# A nanobody against a DUF4123 domain

The site is chemically mixed: a helical stretch of mostly nonpolar side chains, with strands to one side and glutamates at its edges. A binder has to cover that surface while finding partners for any polar groups it buries. The target is a DUF4123 domain-containing protein from Hyphomicrobiales, and the binder is a 118-residue nanobody. Every structure and outcome here comes from computed models of the complex, not from measurement.

Target sequence: MNDTQAAEPIYAVVDTAQNPRLYGLVQSCSQAMCLFFGNVAEPLNRAAPYLVRIDRQEPLYKAWVEEGSDRNWGIFIRSGLPIEQLARRLRHFLQARLPDGMIVQFRFYDPRVFNAFIVTCSADELSAWFSGVAAYIVQRQGEPGYFDYGLHGGGLHDAGRPLQRLPG

Starting nanobody: QVQLQESGGGLVQAGGSLRLSCAASGTTFNILVMGWYRQAPGKEREFVATILSDGIPRYADSVKGRFTISRDNAKNTVYLQMNSLKPEDTAVYYCAVRLRDSYGGLYWGQGTQVTVSS

Predicted complex (target, then binder):
């Protein structure tokens, strides 16, 4: 089993705020959805998170391979859900309530945020995060490969053996 | 606003021990998770250990068996007992907390330097 270890689609949540090229690359993808609710006007649409079904032949994937490593462009997700259903689930995680009651955006698609956050989750929270998701695949800055977070027996399993190449 | 005060860092020889502590103040919300992260120069801040309010701990593989996390819920204080220290443990250690109603954020301390000489 070489590059085809996963039969399920690979998605990315792309943080278009990280690089001015990313919005255009995302717009060239055949399967992409903005994760923000409602109609998103300029310029916010050029800094929004987008869910993309990864296609190795498209310019986004090629750019990621060539220059996206270690740049916090986003996270990858292995899921058998259709893009619309996955987007609906991910949108539930976009908001966080601060102690004073203020609602702010939760930037879970920033690899640095995700890596720090996921290890704090209870069993119930992990059940919600992994509902319909086989894996979250996330890079650590300055390290080779990707961490493949999964759920085993109700507990978080970070495979401990990062992938040696970009997923997809 | 949550304020975090770390203490216990310093210089120690390889094989030695240090105990870090971090007190959280400035909140009426229950602290769901307390934990320690570390950052070496030129690297991403990495998870070291977390402990939930019920006392269930989680450890990074690199520290299992050497580090022990504990918390005192009455004092909102978390501790990290670091034994068998290695030069690779050299980093700024950050205390972090997650509040019950704050799914999206960790609150961070200013950090404390731990230096392990060979």
């Amino acid at each position: 089993m070489n590059d085809t270890q996963a039969a399920e689609p690979i998605y990315a949540v792309v943080d278009t705020a990280q690089n001015p090229r990313l919005y255009g690359l995302v717009q060239s993808c055949s399967q992409a959805m903005c994760l923000f609710f409602g109609n998103v006007a300029e310029p916010l649409n050029r800094a929004a998170p987008y869910l993309v079904r990864i296609d190795r032949q498209e310019p986004l994937y090629k750019a990621w391979v060539e220059e996206g490593s270690d740049r916090n462009w986003g996270i990858f997700i292995r899921s058998g859900l259709p893009i619309e259903q996955l987007a609906r689930r991910l949108r539930h995680f976009l908001q966080a309530r601060l102690p004073d009651g203020m609602i702010v955006q939760f930037r879970f698609y920033d690899p640095r945020v995700f890596n720090a956050f996921i290890v704090t989750c209870s069993a119930d929270e992990l059940s919600a995060w992994f509902s319909g998701v086989a894996a979250y695949i996330v890079q650590r800055q300055g390290e080779p490969g990707y961490f493949d977070y999964g759920l085993h027996g109700g507990g978080l399993h970070d495979a401990g053996r990062p992938l040696q190449r970009l997923p997809g | 606003q949550v304020q975090l005060q770390e203490s216990g860092g310093g210089l120690v020889q390889a094989g030695g021990s240090l105990r870090l502590s971090c007190a959280a103040s400035g909140t009426t919300f229950n602290i769901l998770v307390m934990g320690w992260y570390r950052q070496a120069p030129g690297k991403e801040r990495e998870f070291v250990a977390t402990i939930l309010s019920d006392g269930i701990p989680r450890y990074a593989d690199s520290v299992k068996g050497r580090f022990t996390i504990s918390r005192d819920n009455a004092k909102n204080t978390v501790y990290l007992q670091m034994n068998s220290l290695k030069p690779e443990d050299t980093a700024v250690y950050y205390c972090a907390v997650r509040l019950r109603d704050s799914y999206g954020g960790l609150y961070w301390g200013q950090g404390t330097q731990v230096t392990v000489s060979s």

Numbering is sequential along each chain, with no antibody scheme. In the starting model, the binder's framework residues Y37, F47 and W108 cover target A116 and V119. CDR2 hydrogen-bonds to the target backbone at V119, while CDR3 reaches from target P99 across to E125. Each step makes one binder mutation in the running best, initially this starting design.

## CDR3 and CDR2 around the helix

The first step is L106N, at a CDR3 leucine that packs against target A116. The predicted call is much weaker binding, and the complex no longer settles into a reliable pose. Asparagine is close to leucine in size, but its amide is probably a poor partner for an alanine methyl group.

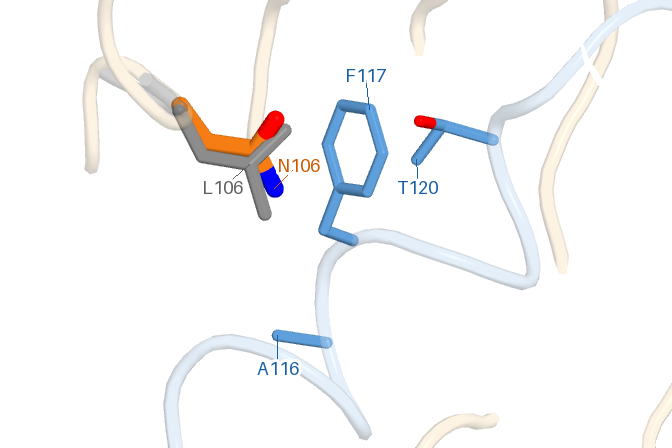
L106N overlaid on the earlier pose near target A116, F117 and T120, with the old side chain gray, the new one orange and the target's residues blue. Only one of the repeated predictions is pictured each time, with dashes for its possible hydrogen bonds; the discussion ignores those that don't recur across predictions.

L99P replaces the CDR3 leucine that rests on the target's own P99. The change seems to do essentially nothing to predicted binding, and the running best keeps its leucine. The binder docks differently, and its new proline has no persistent contact. The leucine's contact may be dispensable, though the altered pose clouds that reading.

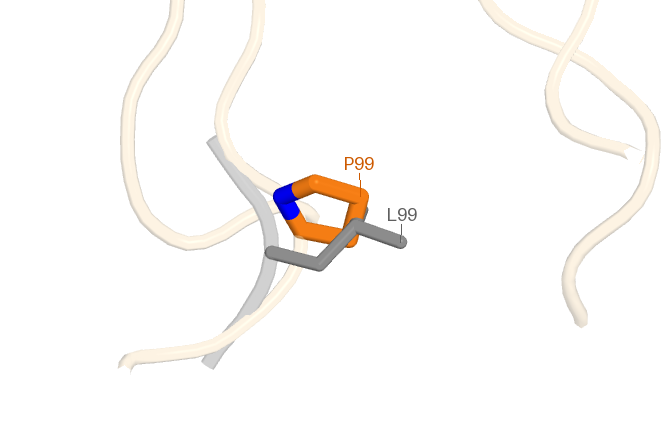
L99P, with the old binder overlaid on the new pose and no target residue near enough to draw.

L106V puts a shorter, branched hydrocarbon in place of the leucine on target A116. For this binder, it is predicted to hinder binding severely, and no dependable pose emerges. Being nonpolar is evidently not enough, so leucine's reach or shape probably matters too.

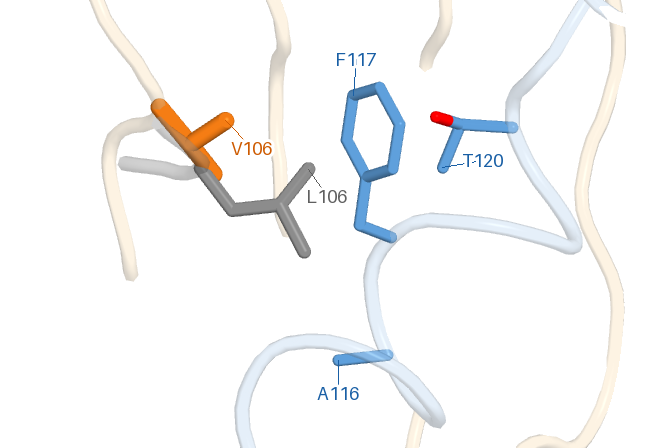
L106V overlaid on the earlier pose, beside target A116, F117 and T120.

In CDR2, T50A removes a threonine that hydrogen-bonds to the backbone of target V119. Next to the running best, the variant is predicted to bind far worse, with no convincing placement on the target. Alanine has no hydroxyl, so the likely cost is a target backbone group left without its partner.

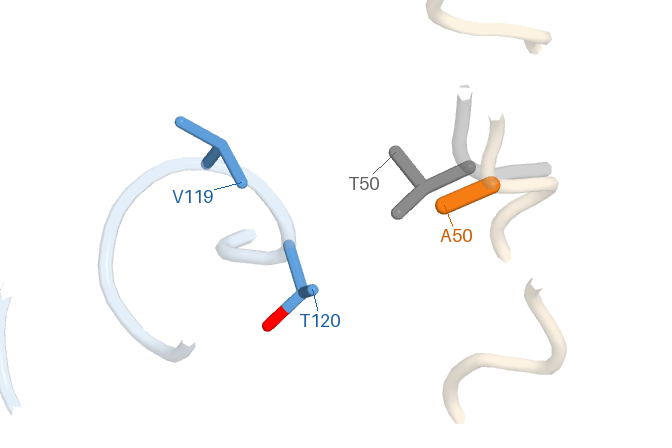
T50A beside target V119 and T120.

L106P trades the leucine on target A116 for a proline. The prediction is a steep drop in binding, with the pose unresolved. Proline lacks leucine's reach and also constrains the backbone at the base of CDR3, and either could be responsible.

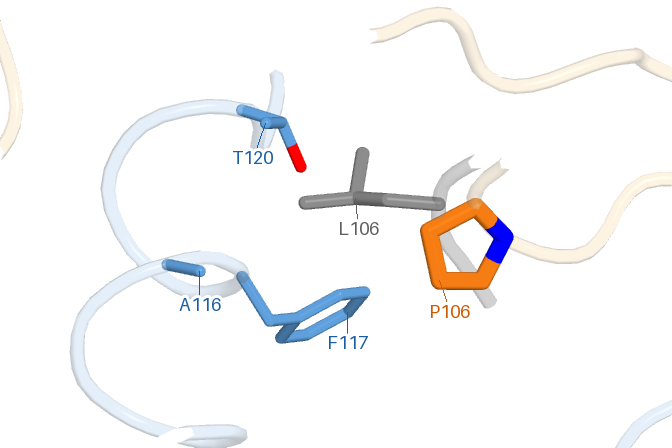
L106P overlaid on the earlier pose, with target A116, F117 and T120.

## From the strand edge to E125

S102E changes a CDR3 serine that only grazes target R97 and L98. It seems to hurt predicted binding badly, leaving no trustworthy pose. A glutamate might be expected to pair with R97, but target D100 is also close. Charge repulsion or simple crowding could explain the loss.

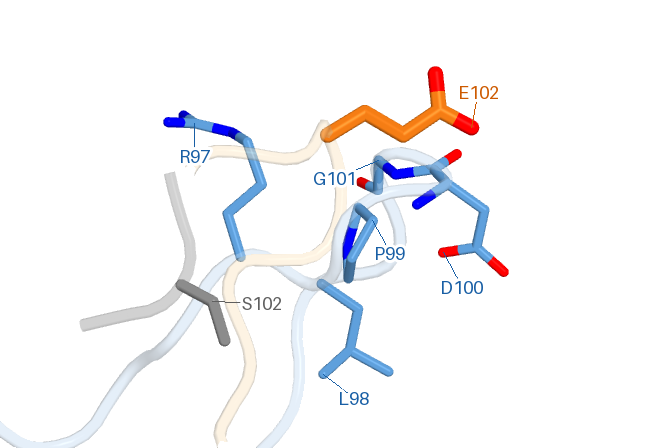
S102E overlaid on the earlier pose, along target R97, L98, P99, D100 and G101.

Next door, Y103R replaces a tyrosine that packs against target E125. In the model it strongly hinders binding, and the docking becomes uncertain. An arginine near a glutamate looks attractive, but the neighborhood also includes the nonpolar target residues A96, L98 and V104, which may suit an aromatic ring better than a charge.

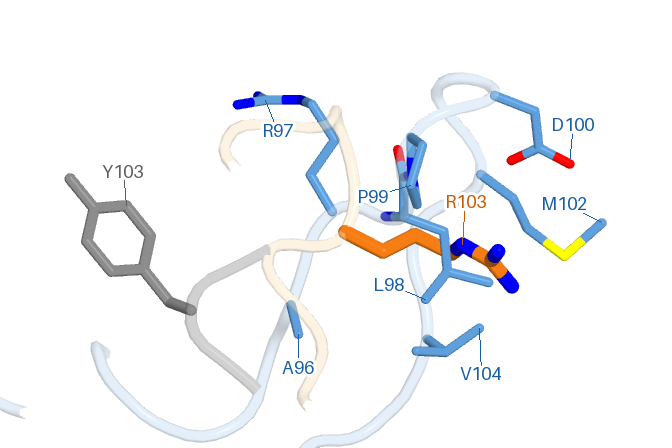
Y103R overlaid on the earlier pose, near target A96, R97, L98, P99, D100, M102 and V104.

In CDR1, L32V shortens a leucine that just brushes target E125. The variant is predicted to bind worse than the running best, and it has no well-defined pose. So faint a contact hardly explains that, though a β-branched residue could alter how the loop sits.

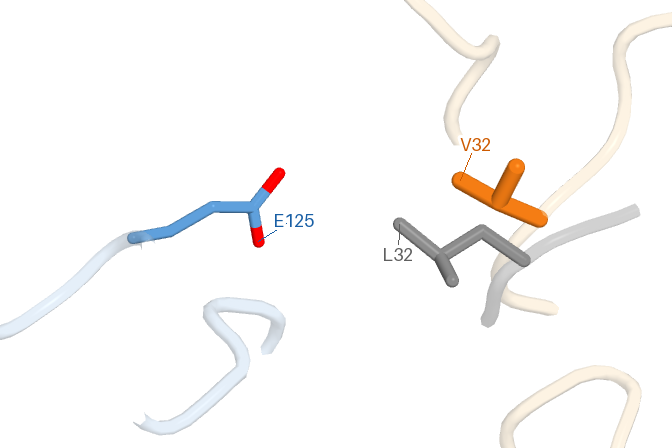
L32V beside target E125.

V33R swaps the CDR1 valine packed on target T120 for a long, charged side chain. The computed result is a large loss of binding, without a credible pose. Valine sits close against the helix, and there is probably too little room for arginine.

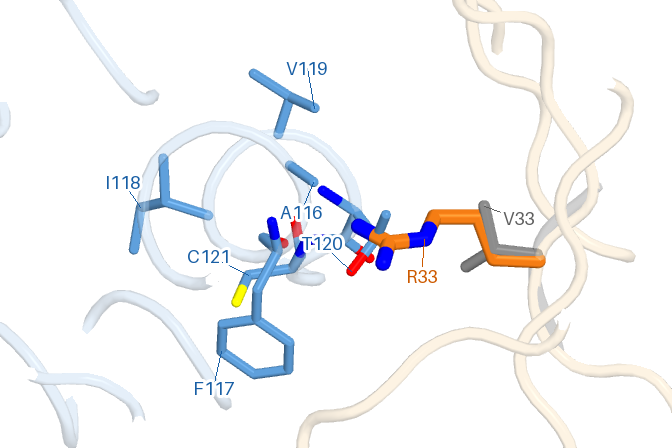
V33R overlaid on the earlier pose, facing target A116 through C121.

R98V removes a CDR3 arginine that packs on target F117, hydrogen-bonds to both the backbone and side chain of T120, and forms a salt bridge with E125. Predicted binding suffers heavily, and the model cannot place the binder with confidence. Valine can neither reach as far nor supply those polar interactions, which suggests that this arginine is an anchor.

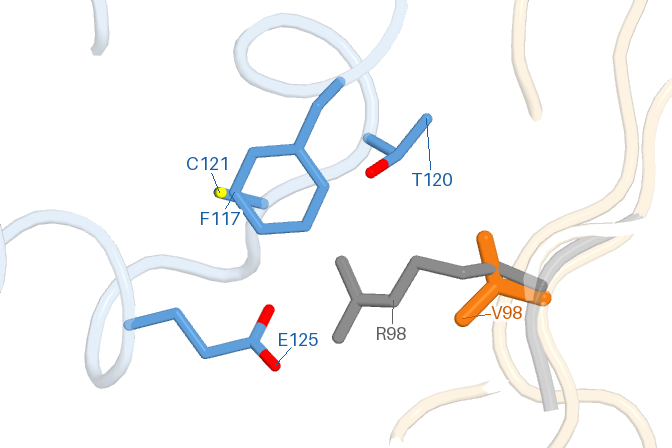
R98V overlaid on the earlier pose, with target F117, T120, C121 and E125.

## CDR2 and CDR1

T50R replaces the threonine bonded to the backbone of target V119. For this binder, it is predicted to help binding, and it is carried into the running best. R50 keeps the bond to V119, adds one to the backbone of target C121 and packs on T120. A guanidinium group can donate to several carbonyls at once, a likely advantage where a helix ends.

The surroundings adjust as well. Binder R58 moves its hydrogen bond from the backbone of target V119 to that of L156, and binder Y103 leaves target E125. Binder E46 also loses its like-charge encounter with target E143, so the gain may have several sources.

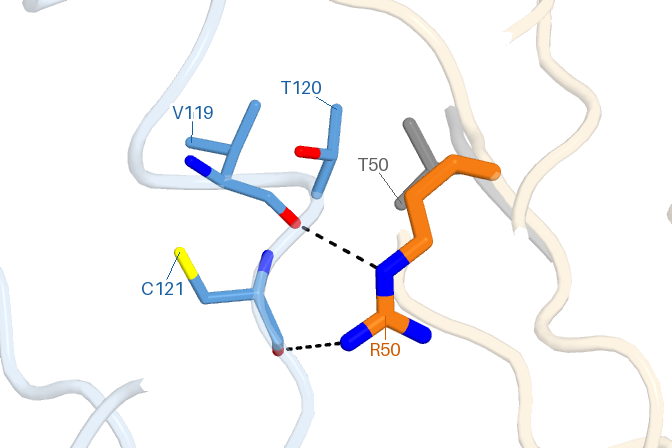
T50R with target V119, T120 and C121.

F29L changes a CDR1 phenylalanine that by now only skims target P99. Next to the running best, this variant is expected to bind worse. The leucine finds no lasting contact, and binder R50 loses its bond to the backbone of target C121. The ring may therefore matter indirectly, by supporting the loops.

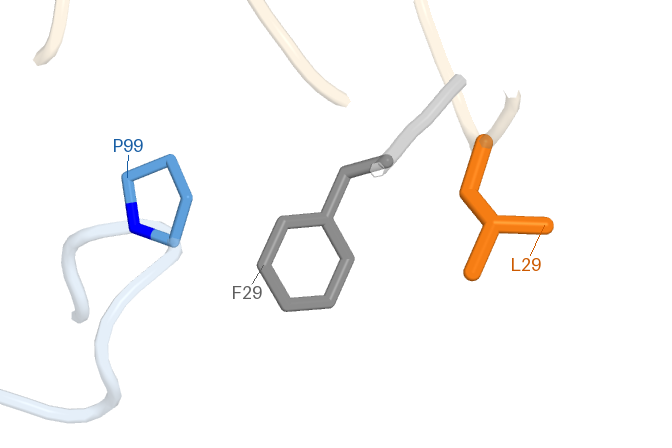
F29L near target P99.

L32K puts a lysine in place of the leucine at the fringe of target E125. The predicted call is stronger binding, and K32 joins R50 in the running best. The lysine makes no steady contact in this model, so direct contacts do not account for the gain. Longer-range attraction to E125 is plausible, and valine could not have offered it.

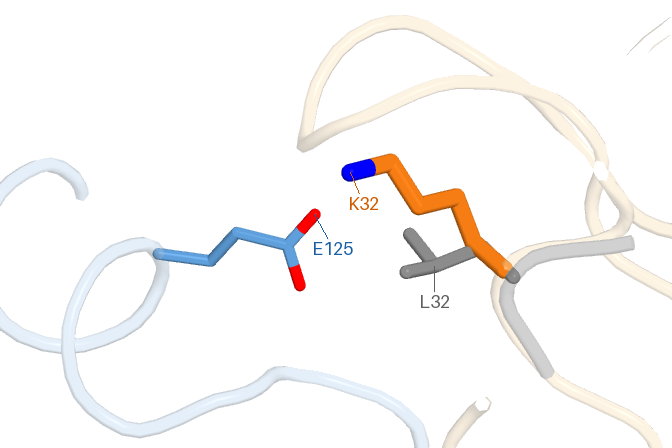
L32K near target E125.

R50K keeps the charge of the arginine that bonds to the backbone of target V119 and C121 and packs on T120. The change seems to hurt greatly in the prediction, and no reliable pose remains. Since neutral threonine serves here while lysine and alanine do not, the position probably depends on a well-placed hydrogen-bond donor more than on charge.

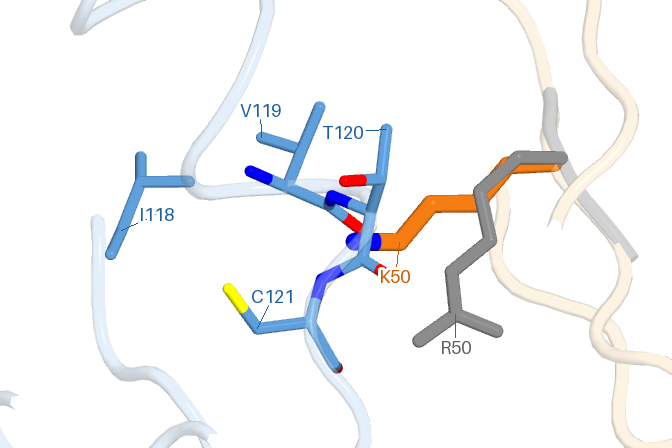
R50K overlaid on the earlier pose, beside target I118, V119, T120 and C121.

## CDR3 between the strands and the helix

G104P replaces a CDR3 glycine that makes only glancing contact with target A96, F106 and F117. It is predicted to help binding and is carried forward with K32 and R50. The proline packs against those same residues. Binder S102 now hydrogen-bonds to the backbone of target R97, binder Y103 pairs with R97 backbone to backbone, and binder R58 gains packing on target V119. The ring probably both fills a nonpolar hollow and holds the loop in register with the strand.

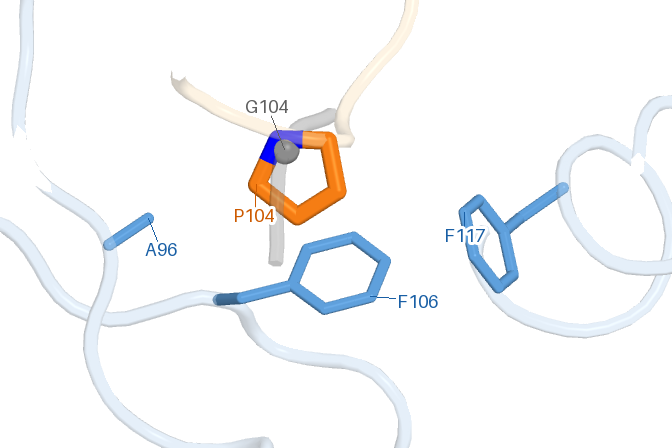
G104P against target A96, F106 and F117.

L106P comes up again, now with proline at binder position 104 and the leucine still on target A116. The variant is predicted to bind far worse than the running best, and its pose is undetermined. The added contacts nearby apparently cannot make up for the leucine, and what proline offers at one loop position does not transfer to another.

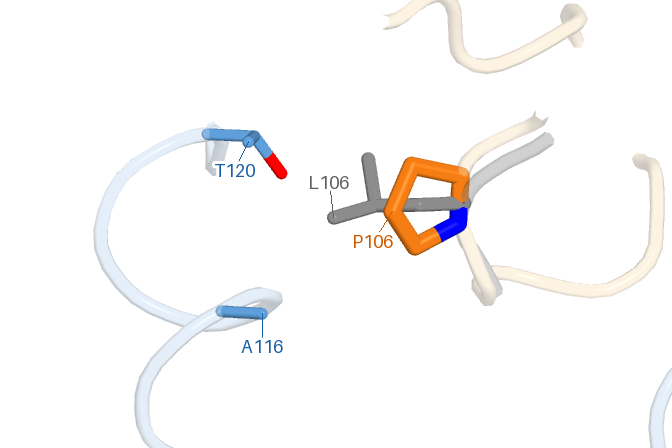
L106P beside target A116 and T120.

P104S exchanges the proline packed on target A96, F106 and F117 for a small polar residue. The prediction is reduced binding. Serine makes only marginal contact with target A96, L98 and F106, and binder S102 and Y103 both lose their bonds to target R97. The like-charge pairing of binder E46 and target E143, which had returned, disappears too, but without rescuing the variant. Like glycine, serine probably provides too little packing and too much freedom.

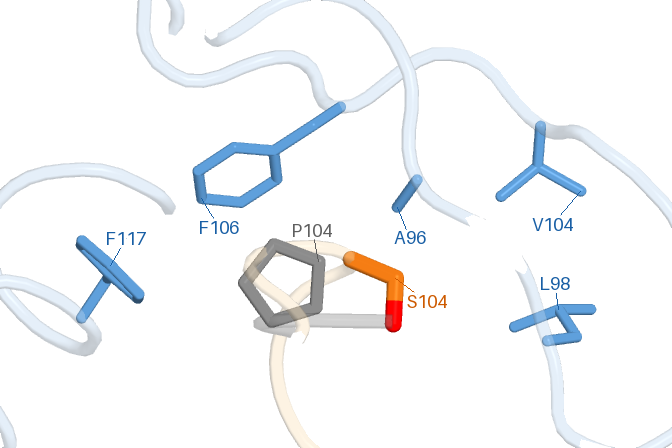
P104S among target A96, L98, V104, F106 and F117.

Y103L changes a tyrosine that now packs on target A96, L98, V104 and F106 and pairs with the backbone of R97. This seems to hurt predicted binding. The leucine lies against target R97, L98 and P99 instead, and the backbone pairing is gone, as is the bond from binder S102. Binder K32 loses a salt bridge it has acquired with target E125, and binder D101 comes close to that same glutamate, although binder E46 escapes target E143. Given the arginine result as well, the broad aromatic ring is probably what seats this loop.

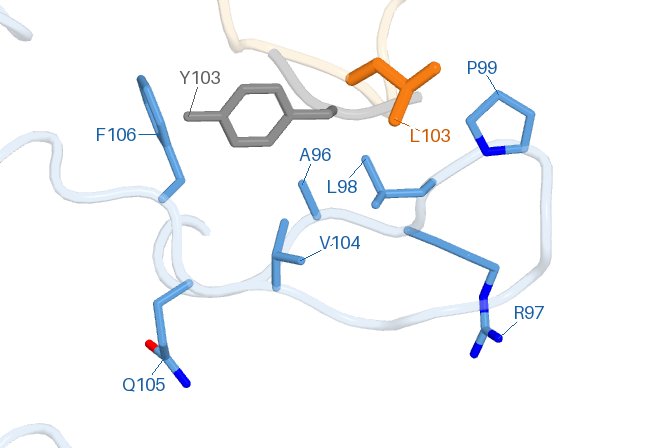
Y103L near target A96, R97, L98, P99, V104, Q105 and F106.

## What the site asks of a binder

The best design overall is L32K/T50R/G104P. It is predicted to bind far better than the starting nanobody, with moderate confidence in the modelled interface.

Final nanobody: QVQLQESGGGLVQAGGSLRLSCAASGTTFNIKVMGWYRQAPGKEREFVARILSDGIPRYADSVKGRFTISRDNAKNTVYLQMNSLKPEDTAVYYCAVRLRDSYPGLYWGQGTQVTVSS

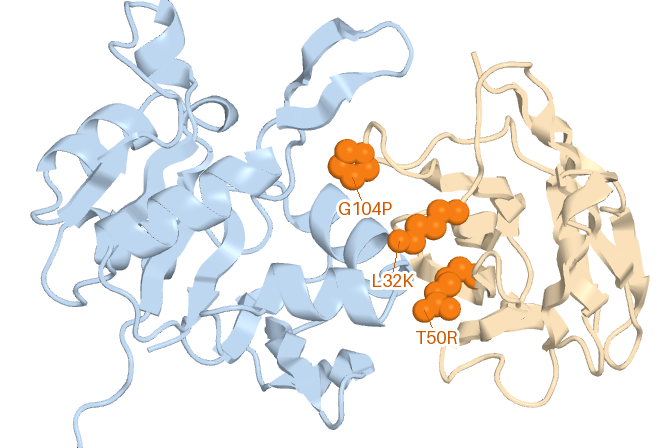
The final complex, with the target pale blue, the binder pale orange and the side chains that differ from the start shown as orange spheres.

Along the helix, the predictions favor close nonpolar packing combined with well-placed hydrogen-bond donors. Binder L106 covers target A116, and the compact V33 fits against T120. Binder R50 bonds to the backbone of target V119, though its bond to C121 is absent from the final model. Binder R98 ties together target F117, T120 and E125, and K32 adds a salt bridge to E125 and a hydrogen bond to S122. The binder's Y37, F47, L52 and R58 also make contact, but none was mutated.

At the strands, the models favor a rigid CDR3 with rings facing the target. Binder P104 sits on target A96, F106 and F117, an aromatic Y103 lies beside it, and the small S102 bonds to the backbone of target R97. Binder F29 appears worth keeping despite making little direct contact.

On these predictions, avoid shorter or polar replacements for binder L106, stripping the polar groups from binder positions 50 and 98, and long charged side chains at 33, 102 and 103. Even conservative swaps, such as lysine for R50 or valine for L32, are predicted to cost binding. Binder E46 still lies near target E143, a possible repulsion that no step tests directly.